The starting design is a 112-residue nanobody directed at the dynein light chain roadblock. Its CDR2 lies across a largely hydrophobic patch of the target's strands and a neighbouring helix, with CDR1 alongside and CDR3 reaching toward basic residues. All structures and binding outcomes here are computed, not measured.

Target sequence: MVDVDETIKRIQSQKGVLGVLIMDVCGRPIRSTFDDESTAQYADRLHELCEKSRNVVKDLDQTNDLSFLRMRTKNNEIIIAPDRDYLIAVVSNKST

Starting nanobody sequence: EVQLVESGGGLVQAGGSLRLSCVASGISLEGHMLAWYRQPPGNERDWVATIYQIIAKYADSVKGRFTVSRDNAKNTLYLQMNSLEPEDTATYYCWDDDTGIWGQGTLVTVSS

This is the structural model for those sequences.
Amino acid sequence: MVDVDETIKRIQSQKGVLGVLIMDVCGRPIRSTFDDESTAQYADRLHELCEKSRNVVKDLDQTNDLSFLRMRTKNNEIIIAPDRDYLIAVVSNKST
Amino acid sequence: EVQLVESGGGLVQAGGSLRLSCVASGISLEGHMLAWYRQPPGNERDWVATIYQIIAKYADSVKGRFTVSRDNAKNTLYLQMNSLEPEDTATYYCWDDDTGIWGQGTLVTVSS
Repeated sequence: MVDVDETIKRIQSQKGVLGVLIMDVCGRPIRSTFDDESTAQYADRLHELCEKSRNVVKDLDQTNDLSFLRMRTKNNEIIIAPDRDYLIAVVSNKST
Repeated sequence: EVQLVESGGGLVQAGGSLRLSCVASGISLEGHMLAWYRQPPGNERDWVATIYQIIAKYADSVKGRFTVSRDNAKNTLYLQMNSLEPEDTATYYCWDDDTGIWGQGTLVTVSS
């Protein structure tokens, strides 16, 4: 087993991190520090966003690929990182 | 007053290793998205690696040979470079994406 539990604990322990979600390539949650309702909602929305964003990058330059997707909202920041067979999403409170 | 200072560059033979450091002063790097870039002689600045928290991404040309890491307690970004090739010769820069600040660079020369 990839060290998924250790990875999520290390990320969650960082200052300002509100939650971490790890999904498979199909958008199914593998590990989450959110409650079940939030996990389902985040997984569904963020997977869709990531796939659409990857398509945009490829449409603009077929030799390119999405590395990180960074969203800053009014209250927080969401980082989405495709990582081989996984998709990692980190929600953090950077603009308190 | 905010500065990023790279160190650890030098002359190394092909197949060798170097570890670069980038120390920040005047600002904490914790939680920042950080990157290494390099500029080979006579060429444009190329992306090498990006790290956010412990999540890292690498350019295809360095994948498997280079490792980016961070030590928040020391306010330092690292680049471990193994199996160096002459094509890795460049000035290496650290970049803080959150602030838009570059370091001044450290020269790495790989001889055959």

Numbering is sequential along each chain, with no antibody scheme. Binder M33, T50, Y52, I55 and K57 gather around target F68, and Y52 also covers target I79 and V90. Binder I54 and I55 meet the target helix at I11, while binder D97 and D98 form salt bridges with target R70. Each trial alters the nanobody and is compared with the parent sequence, the best design up to that point.

Trial 1. Incorporating E30D is predicted to leave affinity about the same. In CDR1, the glutamate rests against target K15, whereas the shorter aspartate only grazes Q14 and K15. Binder K57 gains contact with target S67, and binder D98 loses its salt bridge to target R72. The parent sequence stays.

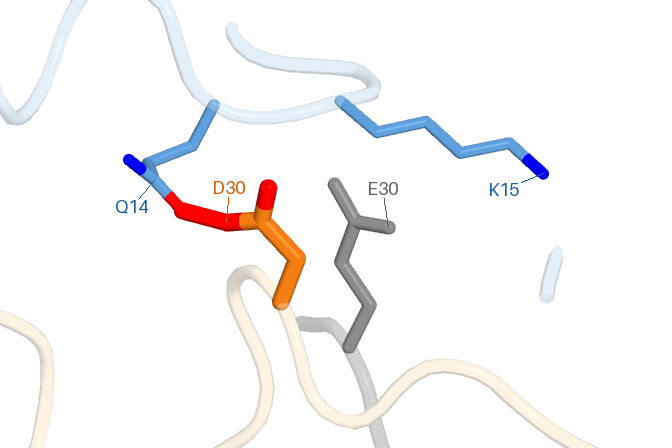
E30D near target Q14 and K15, with the old side chain gray, the new one orange and target residues blue. These views use one predicted model apiece and draw its polar contacts as dashes; a bond that most other predictions lack is treated as absent in the text.

Trial 2. With Y52H, predicted binding diminishes. Tyrosine at this CDR2 position spans target F68, I79 and V90, but histidine no longer reaches V90. A smaller, more polar ring probably covers this hydrophobic surface less well, and it is not kept.

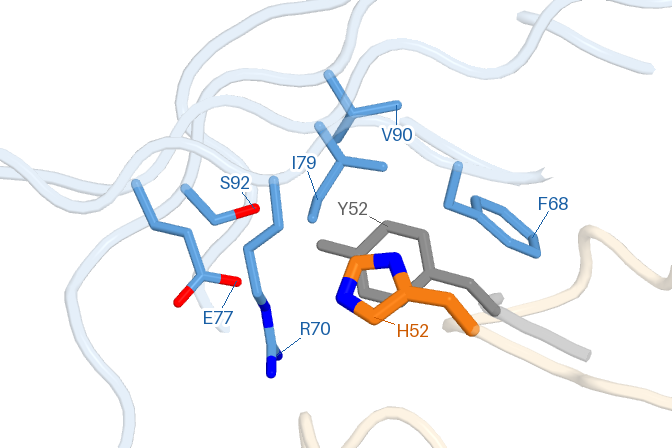
Y52H with target F68, I79 and V90.

Trial 3. H32Y with D98Y probably makes a much worse binder. The model cannot place this variant reliably, so its contacts are unknown. In the parent sequence, H32 in CDR1 has no stable contact, while D98 pairs with target R70 and R72. The lost charge is a suspect, although this pair cannot separate the causes.

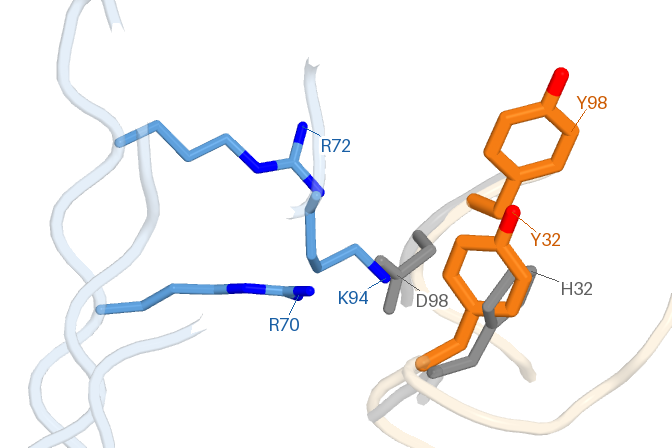
H32Y and D98Y, overlaid on the parent pose, with target R70, R72 and K94.

Trial 4. For D98Y alone, predicted affinity falls far below that of the parent sequence. Again there is no dependable placement, so this substitution is enough to do the damage without H32Y. The carboxylate's attraction to the target arginines appears to outweigh its closeness to the like-charged target E77.

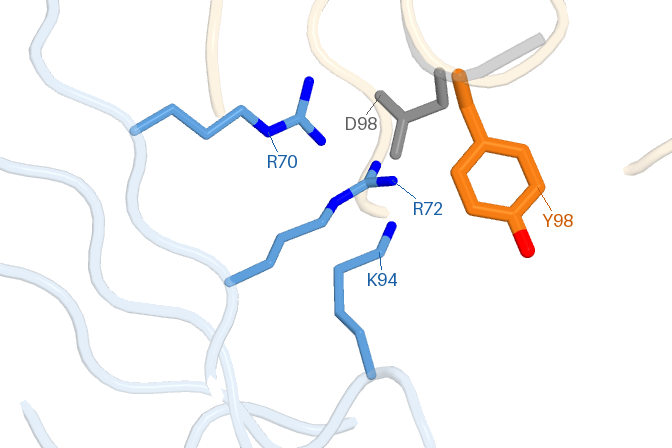
D98Y, overlaid on the parent pose, with target R70, R72 and K94.

Trial 5. The call for I54F is that predicted binding is sharply down. The CDR2 isoleucine lies against R10 and I11 of the target helix, and the phenylalanine variant has no trustworthy pose. A large, rigid ring may not fit there.

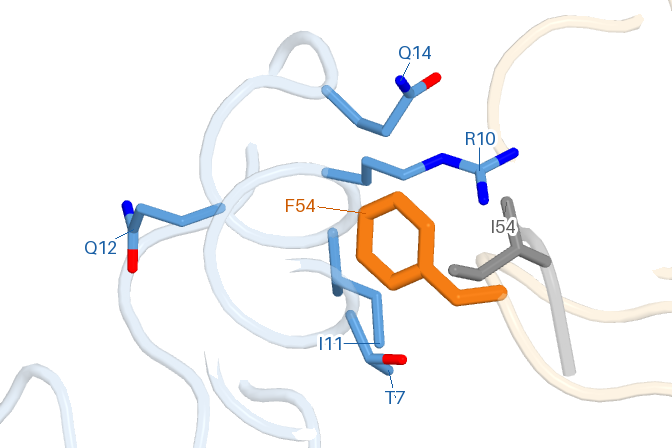
I54F, overlaid on the parent pose, with target T7, R10, I11 and Q14.

Trial 6. Incorporating K57N and D98Y is expected to reduce affinity greatly. The variant's position on the target is uncertain. In the parent sequence, K57 in CDR2 lies along target F68 and hydrogen-bonds to the backbone of target P82, which a short asparagine might not manage. D98Y is already costly alone, however, so the effect of K57N is unknown.

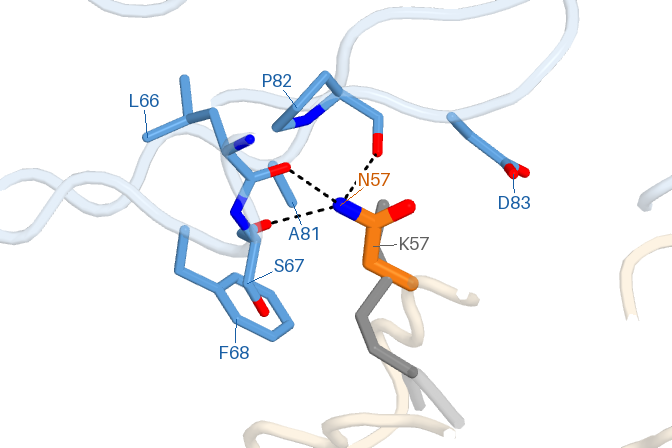
K57N with target F68, A81, P82 and D83.

Trial 7. In the T50F and Y52F mutant, modelled binding is greatly diminished. Both original CDR2 residues touch target F68, and the variant yields no reliable complex. A ring in place of the small threonine could crowd that shared surface, but neither substitution is isolated here.

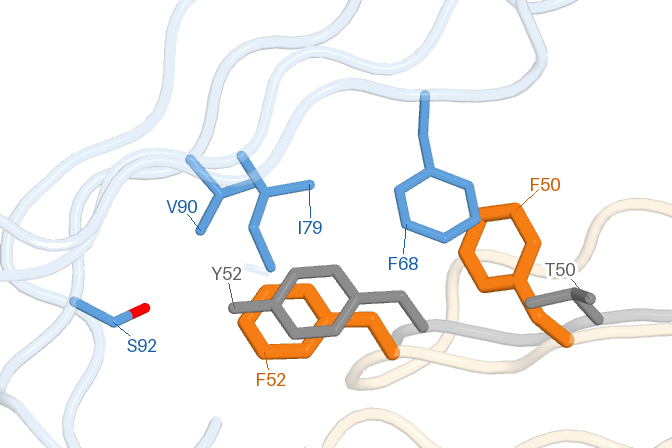
T50F and Y52F with target F68, I79 and V90.

Trial 8. E30S with H32T probably gives a far weaker binder. No pose is dependable, and the old contacts explain little, since E30 only leans on target K15 and H32 has no regular partner. The acidic charge or the shape of CDR1 may matter. The starting design remains the parent sequence.

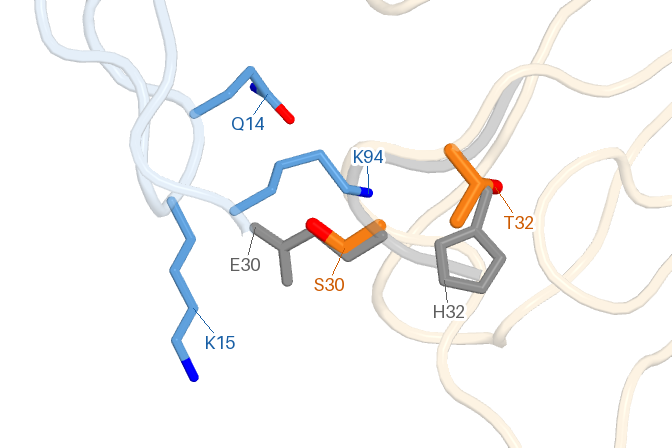
E30S and H32T, overlaid on the parent pose, with target Q14, K15 and K94.

Trial 9. For Y52F alone, predicted affinity improves on the parent sequence. Phenylalanine retains target F68, I79 and V90, so the hydroxyl is unnecessary for those contacts. Binder Q53, I55 and K57 pick up target I11, D83 and S67 respectively, while binder M33 loses target R70 and binder I54 loses target R10 and I11. These shifts do not clearly explain the gain, but the result points to T50F as the problem in trial 7. Y52F is carried forward.

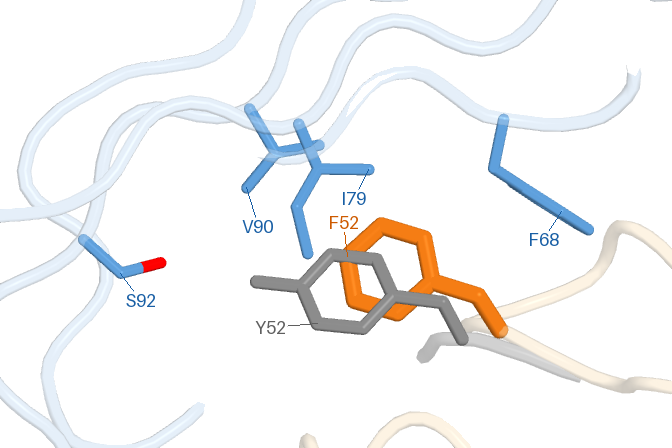
Y52F with target F68, I79, V90 and S92.

Trial 10. The call for D97Y with D98E is a steep drop in predicted binding. Both CDR3 aspartates form salt bridges with target R70 in the parent sequence, and the variant cannot be placed with any certainty. Keeping a charge at 98 is not enough here, though either the lost charge at 97 or the longer glutamate could be responsible.

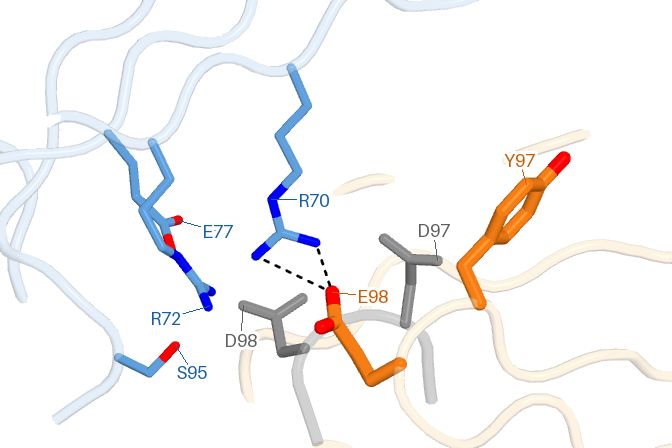
D97Y and D98E with target R70, R72 and E77.

Trial 11. Incorporating G31S and D98Y is predicted to reduce affinity. In CDR1, G31 only brushes target Q14, whereas the serine hydrogen-bonds to the backbone of target K15, as binder E30 now does too. Y98 rests on target S95, giving up the R70 salt bridge and a backbone hydrogen bond to target R72. The new bonds apparently do not repay that loss, and neither substitution is kept.

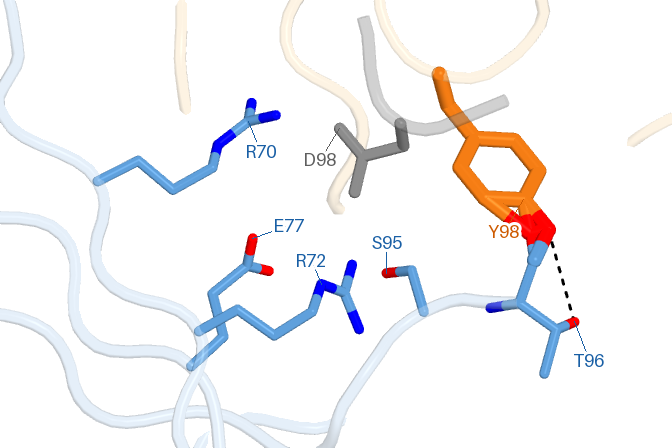
D98Y with target R70, R72, E77 and S95.

Trial 12. In the E30D and Q53I mutant, computed binding is enhanced. Position 30 skims target Q14 and K15 both before and after. In CDR2, Q53 touches target I11 and hydrogen-bonds to Q14, while isoleucine makes nonpolar contact with both. That better hydrophobic match is a plausible cause, given that E30D was neutral earlier, but Q53I is not tested alone. Both substitutions join the parent sequence.

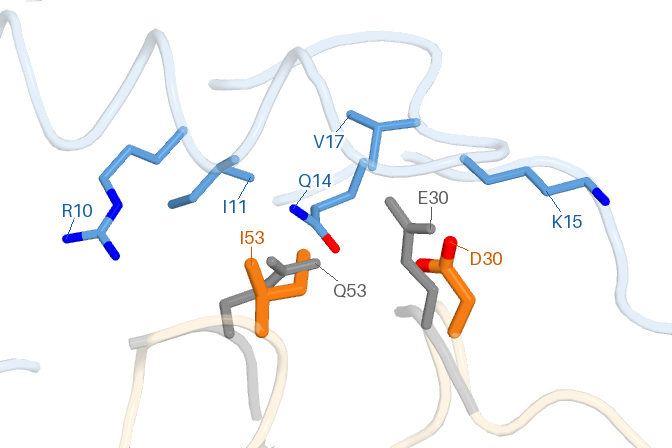
E30D and Q53I with target I11, Q14 and K15.

Trial 13. I53Y is probably a worse binder. Tyrosine meets the same target residues as isoleucine, I11 and Q14, so the contacts do not explain the decline. A compact aliphatic side chain may simply fit the end of the helix better, and I53 stays.

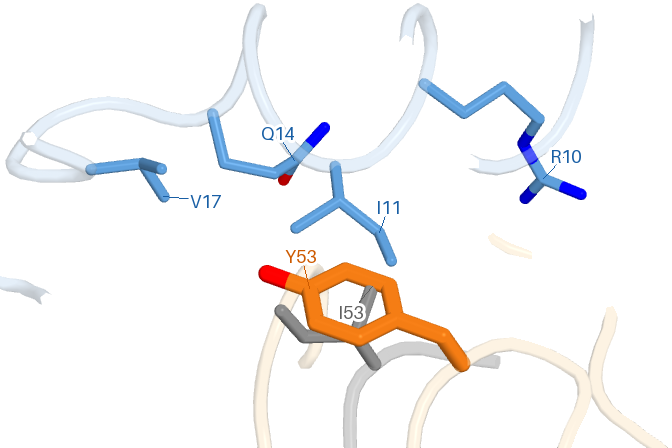
I53Y with target R10, I11, Q14 and V17.

Trial 14. For I55L with T99N, predicted affinity shows no real departure from the parent sequence. Leucine keeps target F68 and I88 and exchanges A81 for I11, which suggests this CDR2 site accepts either aliphatic shape. Position 99 in CDR3 makes no lasting contact as threonine or asparagine. Neither substitution is adopted.

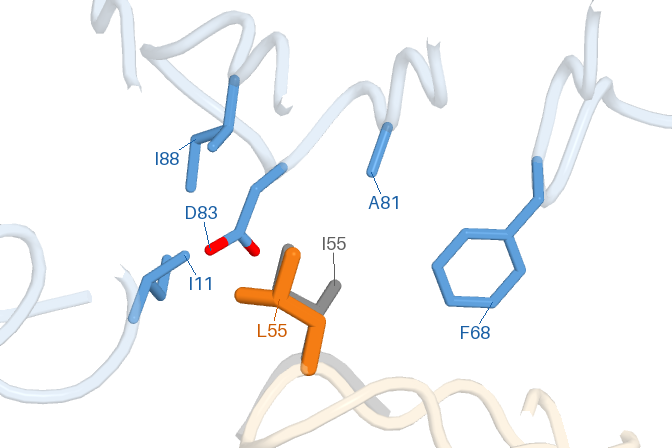
I55L with target I11, F68, A81 and I88.

Trial 15. The call for D30S with F52L is that predicted binding is down. Serine leaves the fringe of target Q14 and K15 for a slight touch on S95. Leucine holds target F68 and I79 but loses V90, as histidine did. Binder I53 picks up target I79 and V90, and the binder G31 backbone bonds to target R70, while binder M33, T50 and I54 lose target I79, F68 and T7 respectively. The rearrangement is consistent with a need for a larger ring at 52, though D30S may contribute.

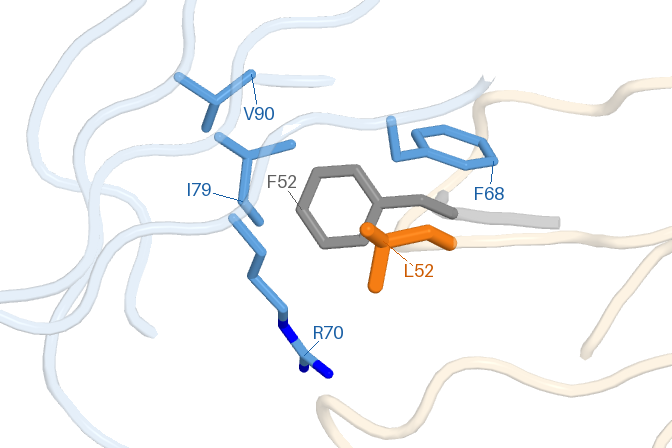
F52L with target F68, R70, I79 and V90.

Trial 16. Incorporating M33Y and I54S is expected to cut affinity severely. In the parent sequence, M33 in CDR1 covers target F68 and I79, and I54 lines the target helix at T7, R10 and I11. The variant has no credible pose. Added bulk at 33, lost hydrophobic surface at 54, or both could be the reason.

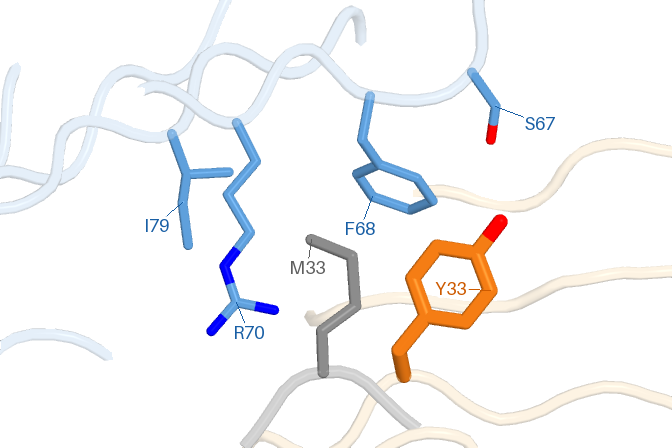
M33Y with target F68, R70 and I79.

Trial 17. In the M33I and F52Y mutant, modelled binding is preserved. Isoleucine keeps target I79 and trades F68 for R70, while tyrosine covers the same F68, I79 and V90 as phenylalanine. The pair appears tolerated, although opposing effects could cancel. The parent sequence is unchanged.

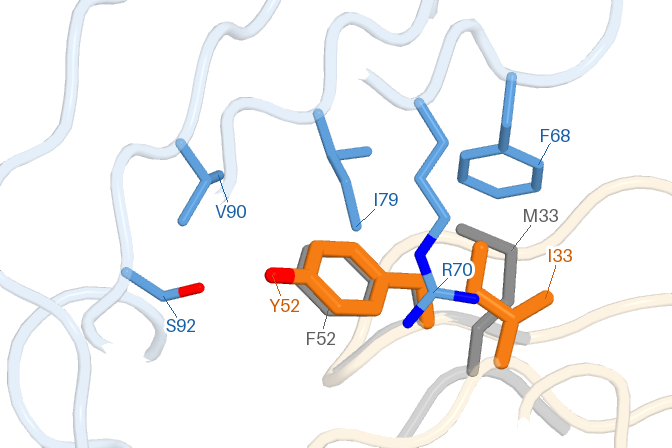
M33I and F52Y with target F68, R70, I79 and V90.

Trial 18. K57R with D98H is probably a far worse binder. Arginine keeps the lysine's contacts with target S67, F68 and P82, and adds D83 and a hydrogen bond to the A81 backbone. Histidine loses the salt bridge to target R70 and only grazes S95 and T96. Elsewhere, binder W47 meets target S67, binder I55 moves from target A81 to I11, and binder N72 loses a hydrogen bond to target Q14. The missing acid at 98 is the likelier cause, as with D98Y, but K57R is not tested alone.

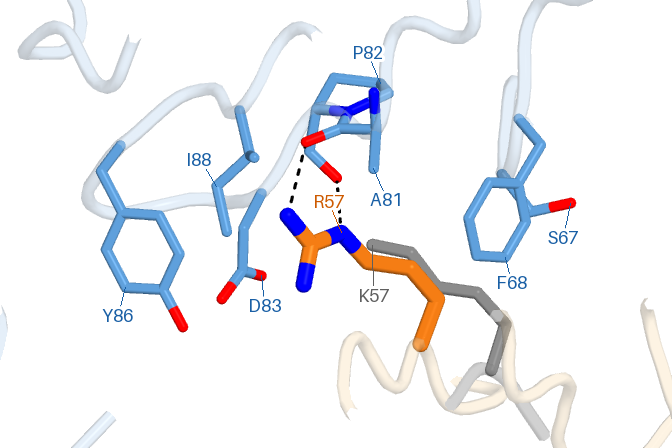
K57R with target S67, F68, A81, P82 and D83.

Trial 19. For F52Y with I54V, predicted affinity rises above that of the parent sequence. The ring at 52 still covers target F68, I79 and V90. Valine keeps target R10 and I11 while releasing T7, and binder D30 gains a hydrogen bond to target Q14. The smaller side chain may let the loops settle more comfortably, but neither substitution can take sole credit. Both are kept.

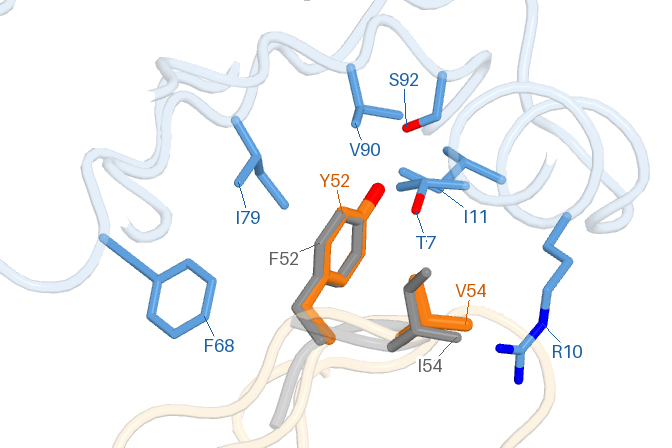
F52Y and I54V with target T7, R10, I11, F68, I79 and V90.

The trial 19 design is the best overall, with a confidently modelled interface and predicted binding far better than the start. Position 52 has returned to tyrosine, so the net substitutions are E30D, Q53I and I54V.

Final nanobody sequence: EVQLVESGGGLVQAGGSLRLSCVASGISLDGHMLAWYRQPPGNERDWVATIYIVIAKYADSVKGRFTVSRDNAKNTLYLQMNSLEPEDTATYYCWDDDTGIWGQGTLVTVSS

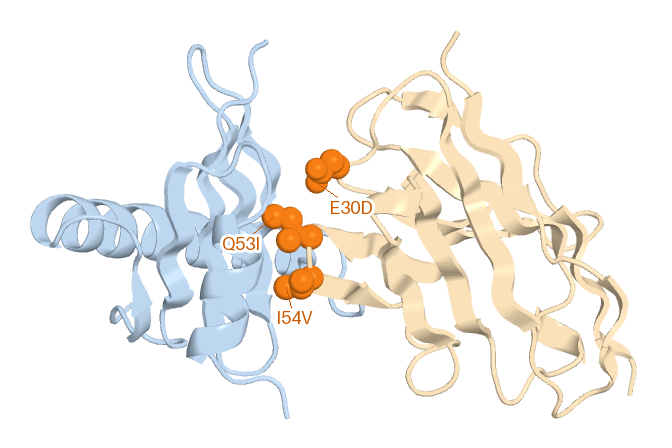
The whole final complex, with the target pale blue, the binder pale orange and side chains that differ from the start as orange spheres.

Against this target, the predictions favor a hydrophobic CDR2 supported by an acidic CDR3. Binder position 52 does best with phenylalanine or tyrosine spanning target F68, I79 and V90, flanked by a small threonine at 50 and methionine, or perhaps isoleucine, at 33. Compact aliphatic residues suit the surface around the target helix, with isoleucine at 53, valine at 54 and isoleucine or leucine at 55. The favored design also keeps K57 bonded to the target P82 backbone, an acid at 30 beside target Q14, and aspartates at 97 and 98 facing target R70, with D98 also reaching target K94.

The predictions argue against removing the acid at 98, shrinking the ring at 52, or placing aromatic bulk at 53 or 54. Aromatic residues at 33, 50 and 97 are also suspect, though they appear only in paired substitutions.